The target is a BON domain-containing protein from Streptomycetaceae.

Target sequence: MADETGRLAGIVSRSDLLKPFLRRDSAIRDEIAHDVLVGTMRLAPDAISVSVAEGVVNLTGHVDERADIPVIVRLCRWVDGVVALHESINYTYDNLALDVEQPR

Starting minibinder: MSELERRFDRYVDRLEEALDRGEFDPAQVERFIRVVLEFARRSDASFAAKLRRQRDSVAETTDPYLRRRRGKLFALAVIVRFRQYAEAKRRRQ

Predicted starting complex, target first:
Amino acid sequence: MADETGRLAGIVSRSDLLKPFLRRDSAIRDEIAHDVLVGTMRLAPDAISVSVAEGVVNLTGHVDERADIPVIVRLCRWVDGVVALHESINYTYDNLALDVEQPR
Amino acid sequence: MSELERRFDRYVDRLEEALDRGEFDPAQVERFIRVVLEFARRSDASFAAKLRRQRDSVAETTDPYLRRRRGKLFALAVIVRFRQYAEAKRRRQ
Repeated sequence: MADETGRLAGIVSRSDLLKPFLRRDSAIRDEIAHDVLVGTMRLAPDAISVSVAEGVVNLTGHVDERADIPVIVRLCRWVDGVVALHESINYTYDNLALDVEQPR
Repeated sequence: MSELERRFDRYVDRLEEALDRGEFDPAQVERFIRVVLEFARRSDASFAAKLRRQRDSVAETTDPYLRRRRGKLFALAVIVRFRQYAEAKRRRQ
């Protein structure tokens, strides 16, 4: 029985199985801040605060367009070493949902 | 939903799966981006302009390794934006 979560790791040591996820937290933070947020999304450097601990990413801050939030989340999850992601990002304009959606 | 739209949705799904597996074909990605930009131009000029600015920013990156990485990130951003459009369209029928 093979499981993508590493539940069965008897053949390979757990550290070997988790190597793609053991990237340094500072390297993950720097890639998110520089390549994702500034380099790709073109956000101001201080728009989103990025913290990373043991591969868990926390994003807080503000964007102009709500539709950017799912994009940011998806791109950050693609970064090597990210284990989980939490966001508390506010927005000015709701360009994602129908008129009945609540703004934040 | 038209058959053309269904075929394009399946194409987008396969493209994302390939990106997740590390299988990146720059020519395929460039063709995909052109198609989405054309849809955006006809539907939402402001969104199309935003995508073009992001594309140009990636293309202007001087470090070739950084440019390739940002190109992959931009492709994934476009996939997410396209799915946002597709979801909104389905709600309207």

No binder described here has been made or tested; all structures and effects on binding are predictions.

The first design carries K50S, in the binder's third helix, where Lys50 forms salt bridges with the target's Glu65 and Asp68. The modelled interface after this substitution is plausibly less stable. Ser50 hardly reaches either carboxylate, and the likely cost is the loss of a long, positive side chain beside an acidic patch. The starting sequence remains the working design.

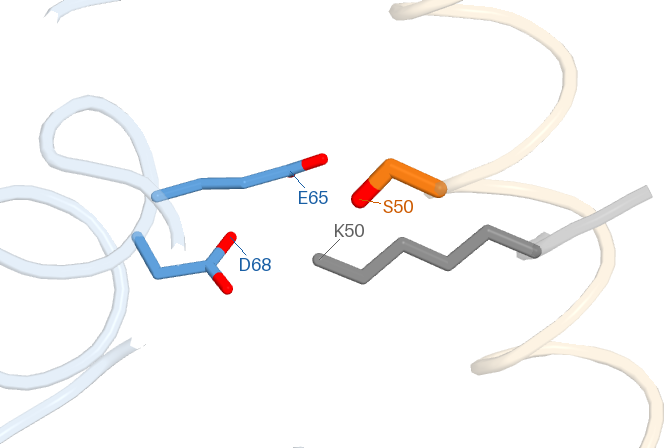
K50S beside the target's Glu65 and Asp68, with the old side chain in gray, the new one in orange and target residues in blue. Dashes in these pictures mark polar contacts in a single prediction; the description keeps to bonds found in a majority of the models.

E16Q alters the first helix, where Glu16 pairs with the target's Arg74. Once it is made, the predicted interaction is undermined. Gln16 only grazes the arginine. Because glutamine is close to glutamate in size and shape, the missing charge is the probable cause. Glu16 stays.

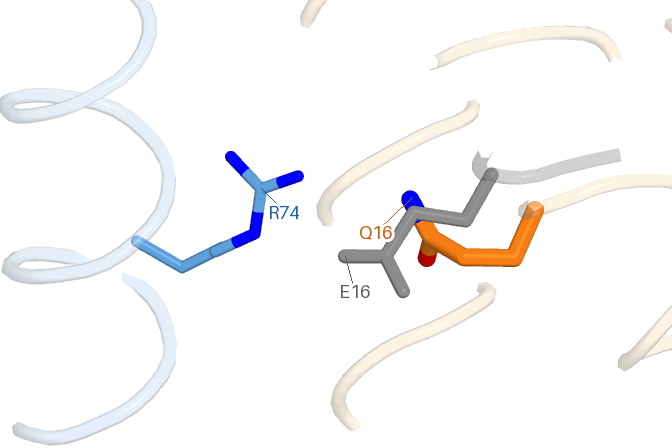
E16Q near the target's Arg74.

L66E and R70L both fall in the fourth helix. Leu66 lies at the fringe of the target's Asp35, while Arg70 forms a salt bridge with that aspartate and rests against the target's Gly39. Predicted binding is weaker than that of the working design, and neither is kept. Leu70 touches Asp35 without balancing its charge, and Glu66 brings another negative charge close, so either could be responsible. Nearby, the binder's Gln54 gains a hydrogen bond to the backbone of the target's Thr40, and its Ser57 stops packing against the target's Arg42.

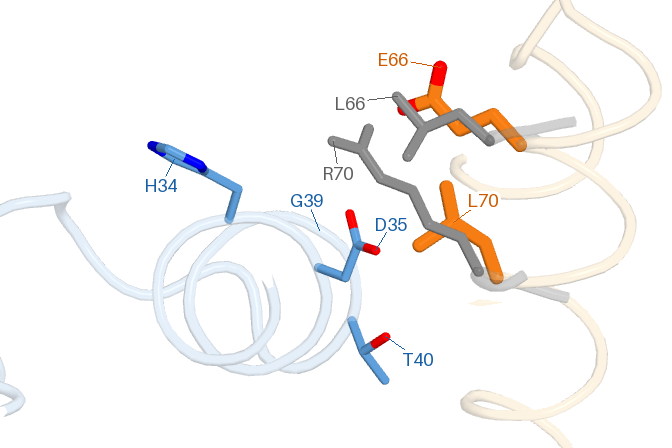
R70L and L66E with the target's His34, Asp35, Gly39 and Thr40.

E16F and R70K replace the binder's partners for the target's Arg74 and Asp35. This design is predicted to underperform the working design by a wide margin and is set aside. The complex cannot be modelled with confidence, so the new contacts are unknown. Phenylalanine cannot form a salt bridge and lysine is shorter than arginine, but their effects cannot be separated.

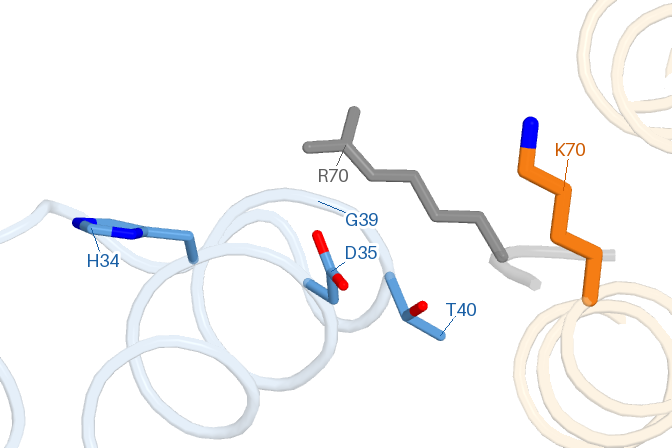
R70K with the target's His34, Asp35, Gly39 and Thr40.

L73F changes a fourth-helix leucine that sits among the target's Asp35, Val36, Thr40, Leu75 and Trp78. Computed binding is better than that of the working design. Phe73 keeps all those neighbours and also reaches the target's Glu31 and Val79, suggesting that the ring fills this largely nonpolar pocket more completely. L73F joins the working design.

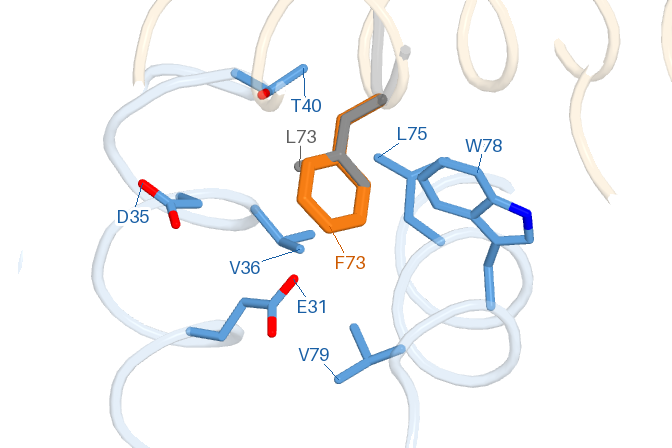
L73F among the target's Glu31, Asp35, Val36, Thr40, Leu75, Trp78 and Val79.

R70W puts an indole in place of the arginine that meets the target's Asp35 and Gly39. The predicted interface is plausibly less stable. Trp70 lies against both residues and hydrogen bonds to Asp35, but a neutral donor seems a poor replacement for an ion pair. Farther off, the binder's Lys50 loses its salt bridge to the target's Asp68, and its Gln84 stops packing against the target's Ala67. Arg70 is retained.

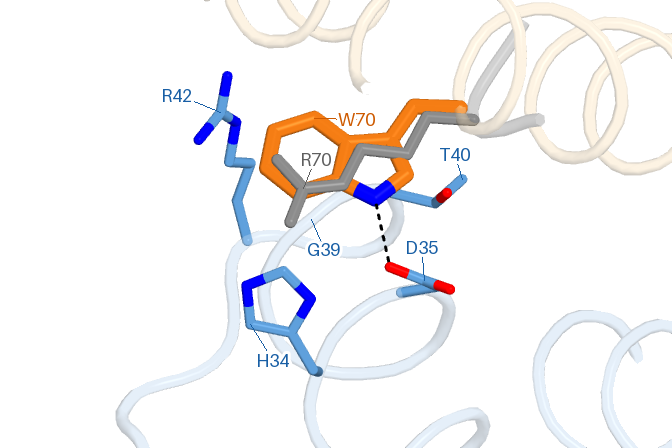
R70W with the target's His34, Asp35, Gly39, Thr40 and Arg42.

E16Q is next combined with K72R and R92K. In the binder, Glu16 pairs with the target's Arg74, Lys72 leans on its Trp78, and Arg92 brushes its Asp99. Once these are made, the modelled interaction is undermined, and all are dropped. Arg72 still lies against Trp78 and Lys92 meets the target's Glu101, but Gln16 again gives up the salt bridge. Given the result for E16Q alone, that loss may be explanation enough.

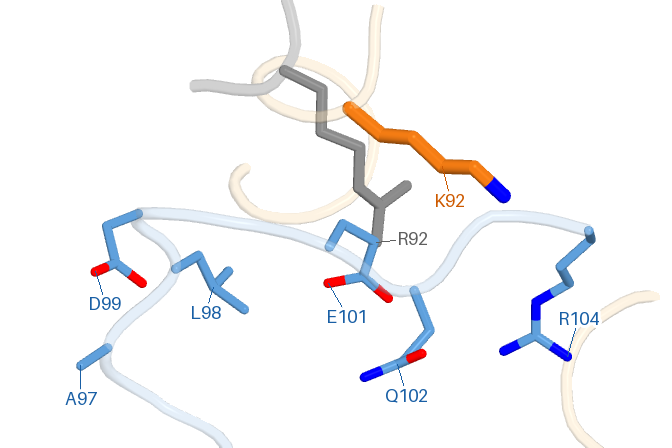
R92K near the target's Ala97, Leu98, Asp99, Glu101, Gln102 and Arg104.

Q54Y and S57G, in the third helix, come with R69K in the fourth. In the working design, Gln54 hydrogen bonds to the backbone of the target's Met41, both Gln54 and Ser57 touch its Arg42, and Arg69 pairs with its Asp35. Predicted binding of this variant is stronger, and all three are carried forward.

Tyr54 packs against Met41 and hydrogen bonds to the target's Asp68, using both its ring and its hydroxyl. Lys69 bridges the target's Glu31 and Asp35. Gly57 makes little contact, but Arg42 now forms a salt bridge with the binder's Glu60 and backbone hydrogen bonds with its Arg53, perhaps because removing the serine side chain makes room. No single substitution can be given the credit.

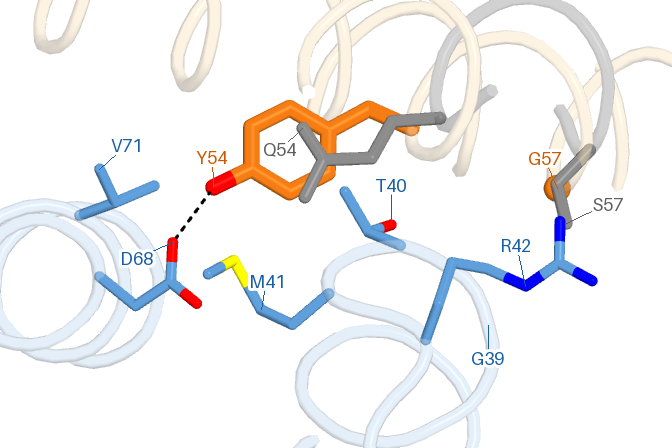
Q54Y and S57G with the target's Gly39, Thr40, Met41, Arg42, Asp68 and Val71.

R81A and Q84T shorten two side chains farther along the fourth helix. Arg81 pairs with the target's Asp68 and touches its Val71; Gln84 hydrogen bonds to the backbone of the target's Ala67 and contacts Ala67 and Leu96. This design is predicted to outperform the working design and takes its place. Ala81 only skims Val71, Thr84 keeps just the packing against Ala67, and the binder's Arg53 loses a hydrogen bond to the backbone of the target's Arg42. The contacts do not explain the gain. Shorter side chains may let the helix settle more easily, while the binder's Lys50 and Tyr54 still serve Asp68.

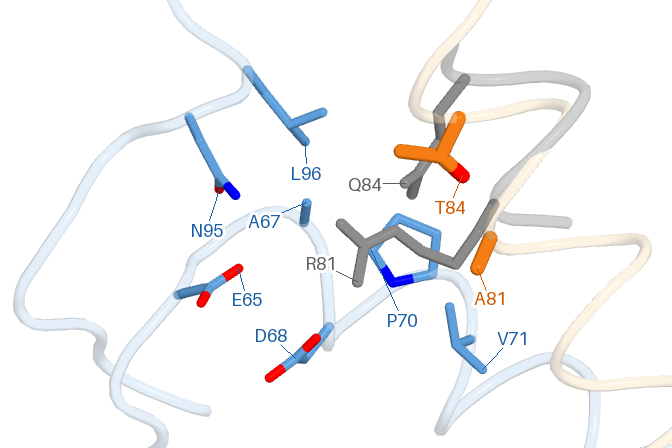
Q84T and R81A near the target's Glu65, Ala67, Asp68, Pro70, Val71, Asn95 and Leu96.

D25T and T61A change loop residues with no lasting target contact, and R70Q accompanies them at the salt bridge to the target's Asp35. Computed binding is far worse than that of the working design, which stands. The loop positions remain out of contact. Gln70 hydrogen bonds to the target's Thr40 and the backbone of its Asp35 and Gly39, but the ion pair is gone, and the binder's Phe73 slips off the target's Leu75. Both losses may matter, as may indirect effects of the loops.

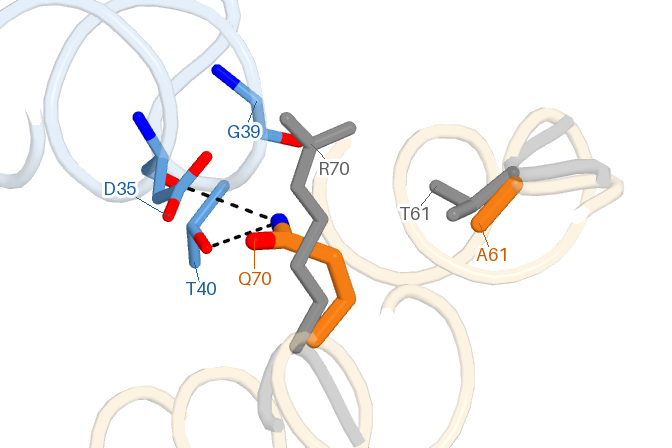
R70Q and T61A with the target's Asp35, Gly39 and Thr40, the old binder laid onto the new pose.

D56E lengthens a third-helix aspartate that lies just within reach of the target's Arg42. The modelled interface is plausibly as stable as before. Glu56 is equally marginal, apparently too poorly placed to use its charge, although the binder's Arg53 regains its hydrogen bond to the Arg42 backbone. The working design is unchanged.

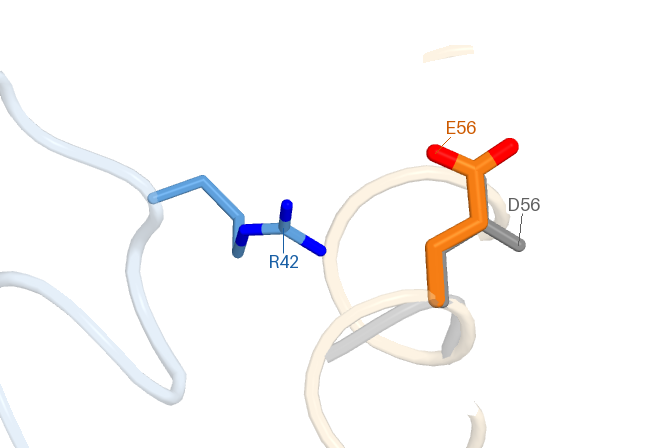
D56E near the target's Arg42, the old binder laid onto the new pose.

D9S, D56E and K72R are made together. The binder's Asp9 has no steady partner, its Asp56 grazes the target's Arg42, and its Lys72 rests on the target's Trp78. The predicted interaction is preserved at about the same level, and none is adopted. Each new residue behaves like the old, and the binder's Thr84 picks up the target's Leu96. Either long basic side chain seems able to cover the tryptophan.

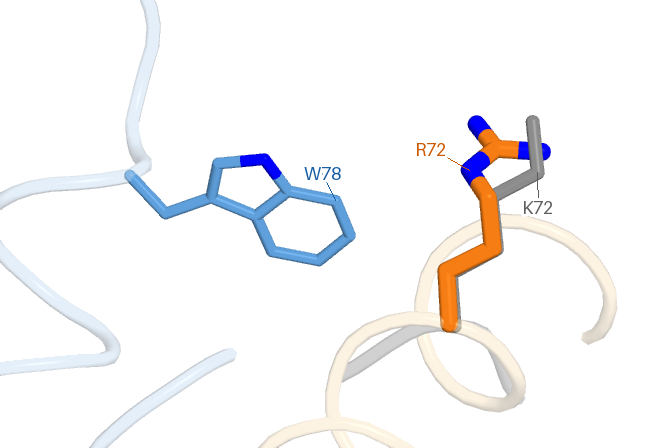
K72R beside the target's Trp78.

D56E, R70Q and K89V change, respectively, a marginal neighbour of the target's Arg42, a partner of its Asp35, and a lysine with no steady contact. Predicted binding is weaker, so the working design stays. Glu56 and Val89 add no contacts, and Gln70 again trades the salt bridge for hydrogen bonds, the likeliest cause. The binder's Val80 gains the target's Pro70, while its Arg53 loses a backbone hydrogen bond to Arg42.

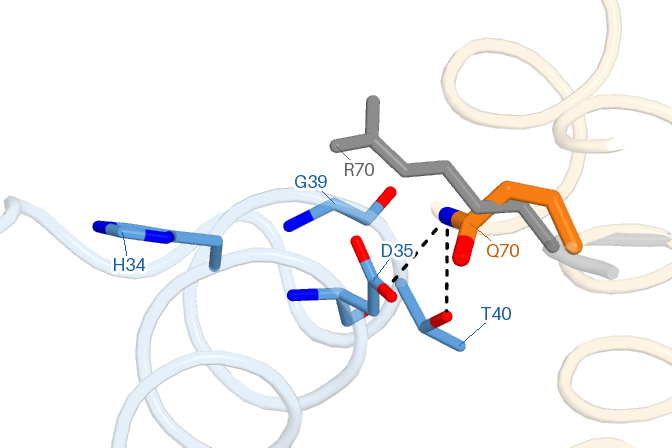
R70Q with the target's His34, Asp35, Gly39 and Thr40.

R70H and F73V replace the arginine paired with the target's Asp35 and the ring seated among its Val36, Leu75 and Trp78. This design is predicted to fall far short of the working design and is discarded. No reliable bound arrangement emerges. Histidine is shorter than arginine and usually neutral, and valine would probably leave much of the pocket empty, so both may contribute.

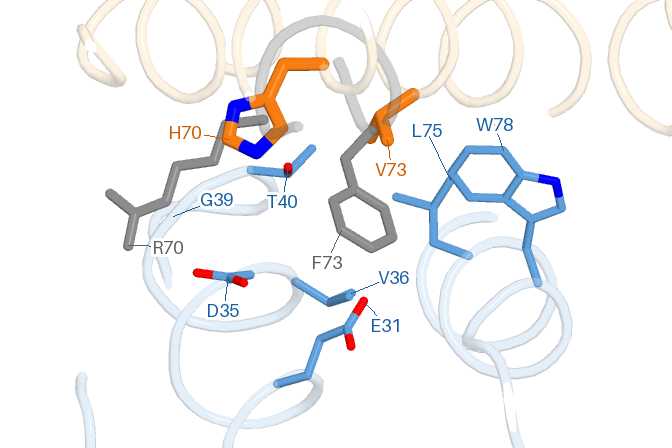
F73V and R70H with the target's Glu31, Asp35, Val36, Gly39, Thr40, Leu75 and Trp78.

D20E extends the first-helix aspartate that shares the target's Arg74 with the binder's Glu16. Computed binding is on par with that of the working design. Glu20 keeps the salt bridge and adds some packing against the arginine, suggesting that length matters little here while the charge remains. Asp20 is kept.

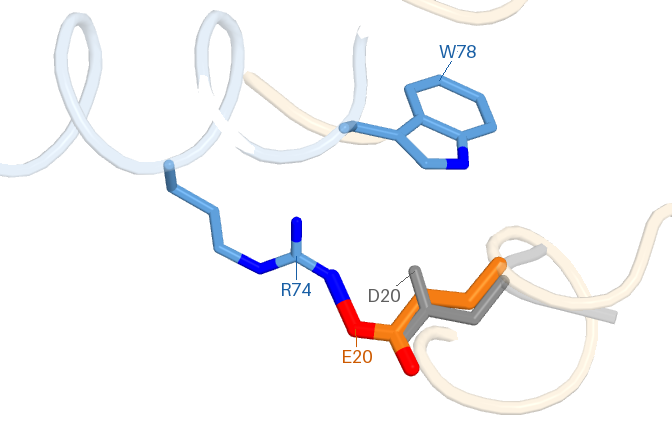
D20E with the target's Arg74 and Trp78, the old binder laid onto the new pose.

E60S, R70K and F74W are combined next. The binder's Glu60 pairs with the target's Arg42, its Arg70 pairs with Asp35, and its Phe74 brushes Thr40. The predicted interface is plausibly far less stable, and the substitutions are left behind. Ser60 and Lys70 make no lasting target contact, Trp74 remains peripheral, and the binder's Val80 gains the target's Pro70. The lost salt bridges probably account for the decline; in this setting, lysine keeps arginine's charge without keeping its partner.

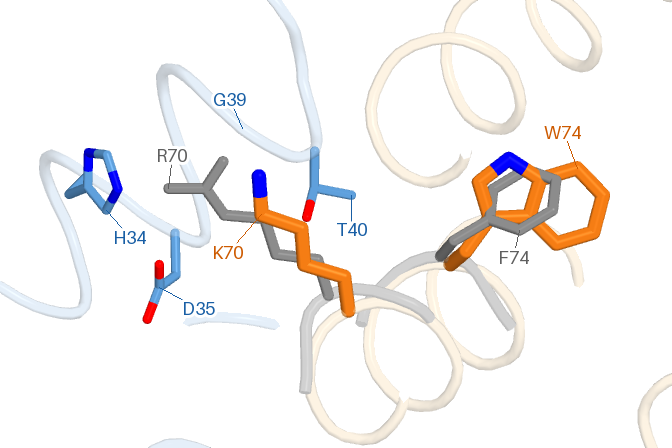
R70K and F74W with the target's His34, Asp35, Gly39 and Thr40.

R70Q alone alters the arginine that lies against the target's Asp35 and pairs with it. Once it is made, the modelled interaction is undermined, and Arg70 stays. Gln70 hydrogen bonds to the target's Thr40 and Asp35 backbone, and the binder's Val80 and Thr84 gain the target's Pro70 and Leu96. These additions apparently cannot repay the lost ion pair. The decline is smaller than with D25T and T61A present, hinting that the loop substitutions had a cost of their own.

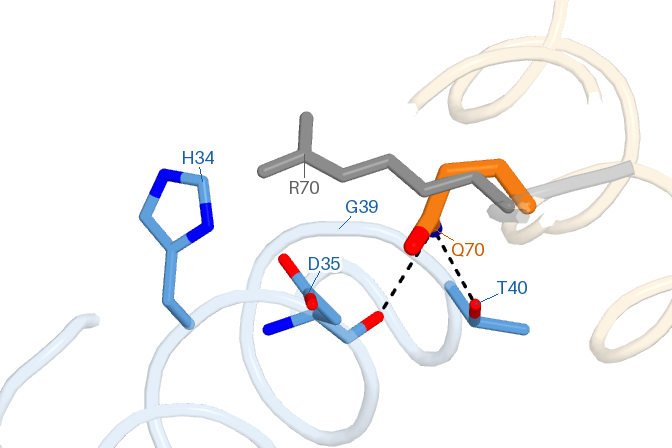
R70Q on its own, with the target's His34, Asp35, Gly39 and Thr40.

The best design overall carries Q54Y, S57G, R69K, L73F, R81A and Q84T. It has a confidently modelled interface and is predicted to bind far better than the starting binder.

Final sequence: MSELERRFDRYVDRLEEALDRGEFDPAQVERFIRVVLEFARRSDASFAAKLRRYRDGVAETTDPYLRRKRGKFFALAVIVAFRTYAEAKRRRQ

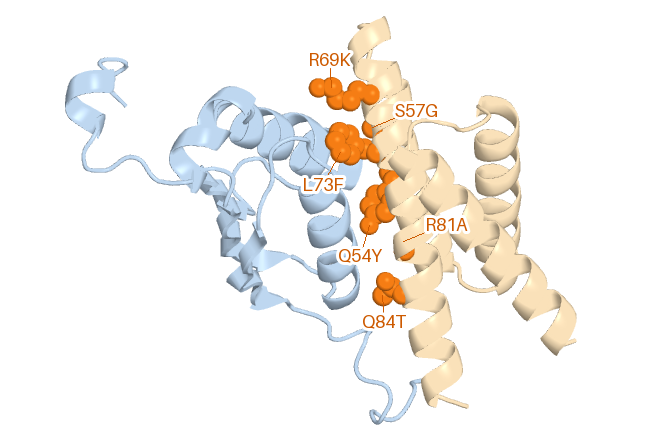
The final complex, with the target in pale blue, the binder in pale orange and side chains that differ from the start as orange spheres.

For this target, the predictions favor a nonpolar centre ringed by matched charges. The binder's fourth helix supplies the centre: phenylalanine at 73 fills the pocket by the target's Val36, Leu75, Trp78 and Val79, while Leu76, Ala77 and Val80, never varied, cover the surface from Val71 to Trp78. Lysine or arginine serves at 72, and the shorter Ala81 and Thr84 are favored as a pair.

Around this centre, the predictions favor binder Glu16 and either acid at 20 for the target's Arg74, Lys50 for its Glu65 and Asp68, and Arg70 for its Asp35. Tyr54, Gly57 and Lys69 are favored as a group, with the binder's Arg53 and Glu60 holding the target's Arg42. They argue against neutralizing binder position 16 or 50 and against replacing Arg70, since every design that does so fares worse, even when hydrogen bonds take the place of the salt bridge. Shrinking position 73 or placing an acid near the target's Asp35 also looks unfavorable, though neither was tried alone.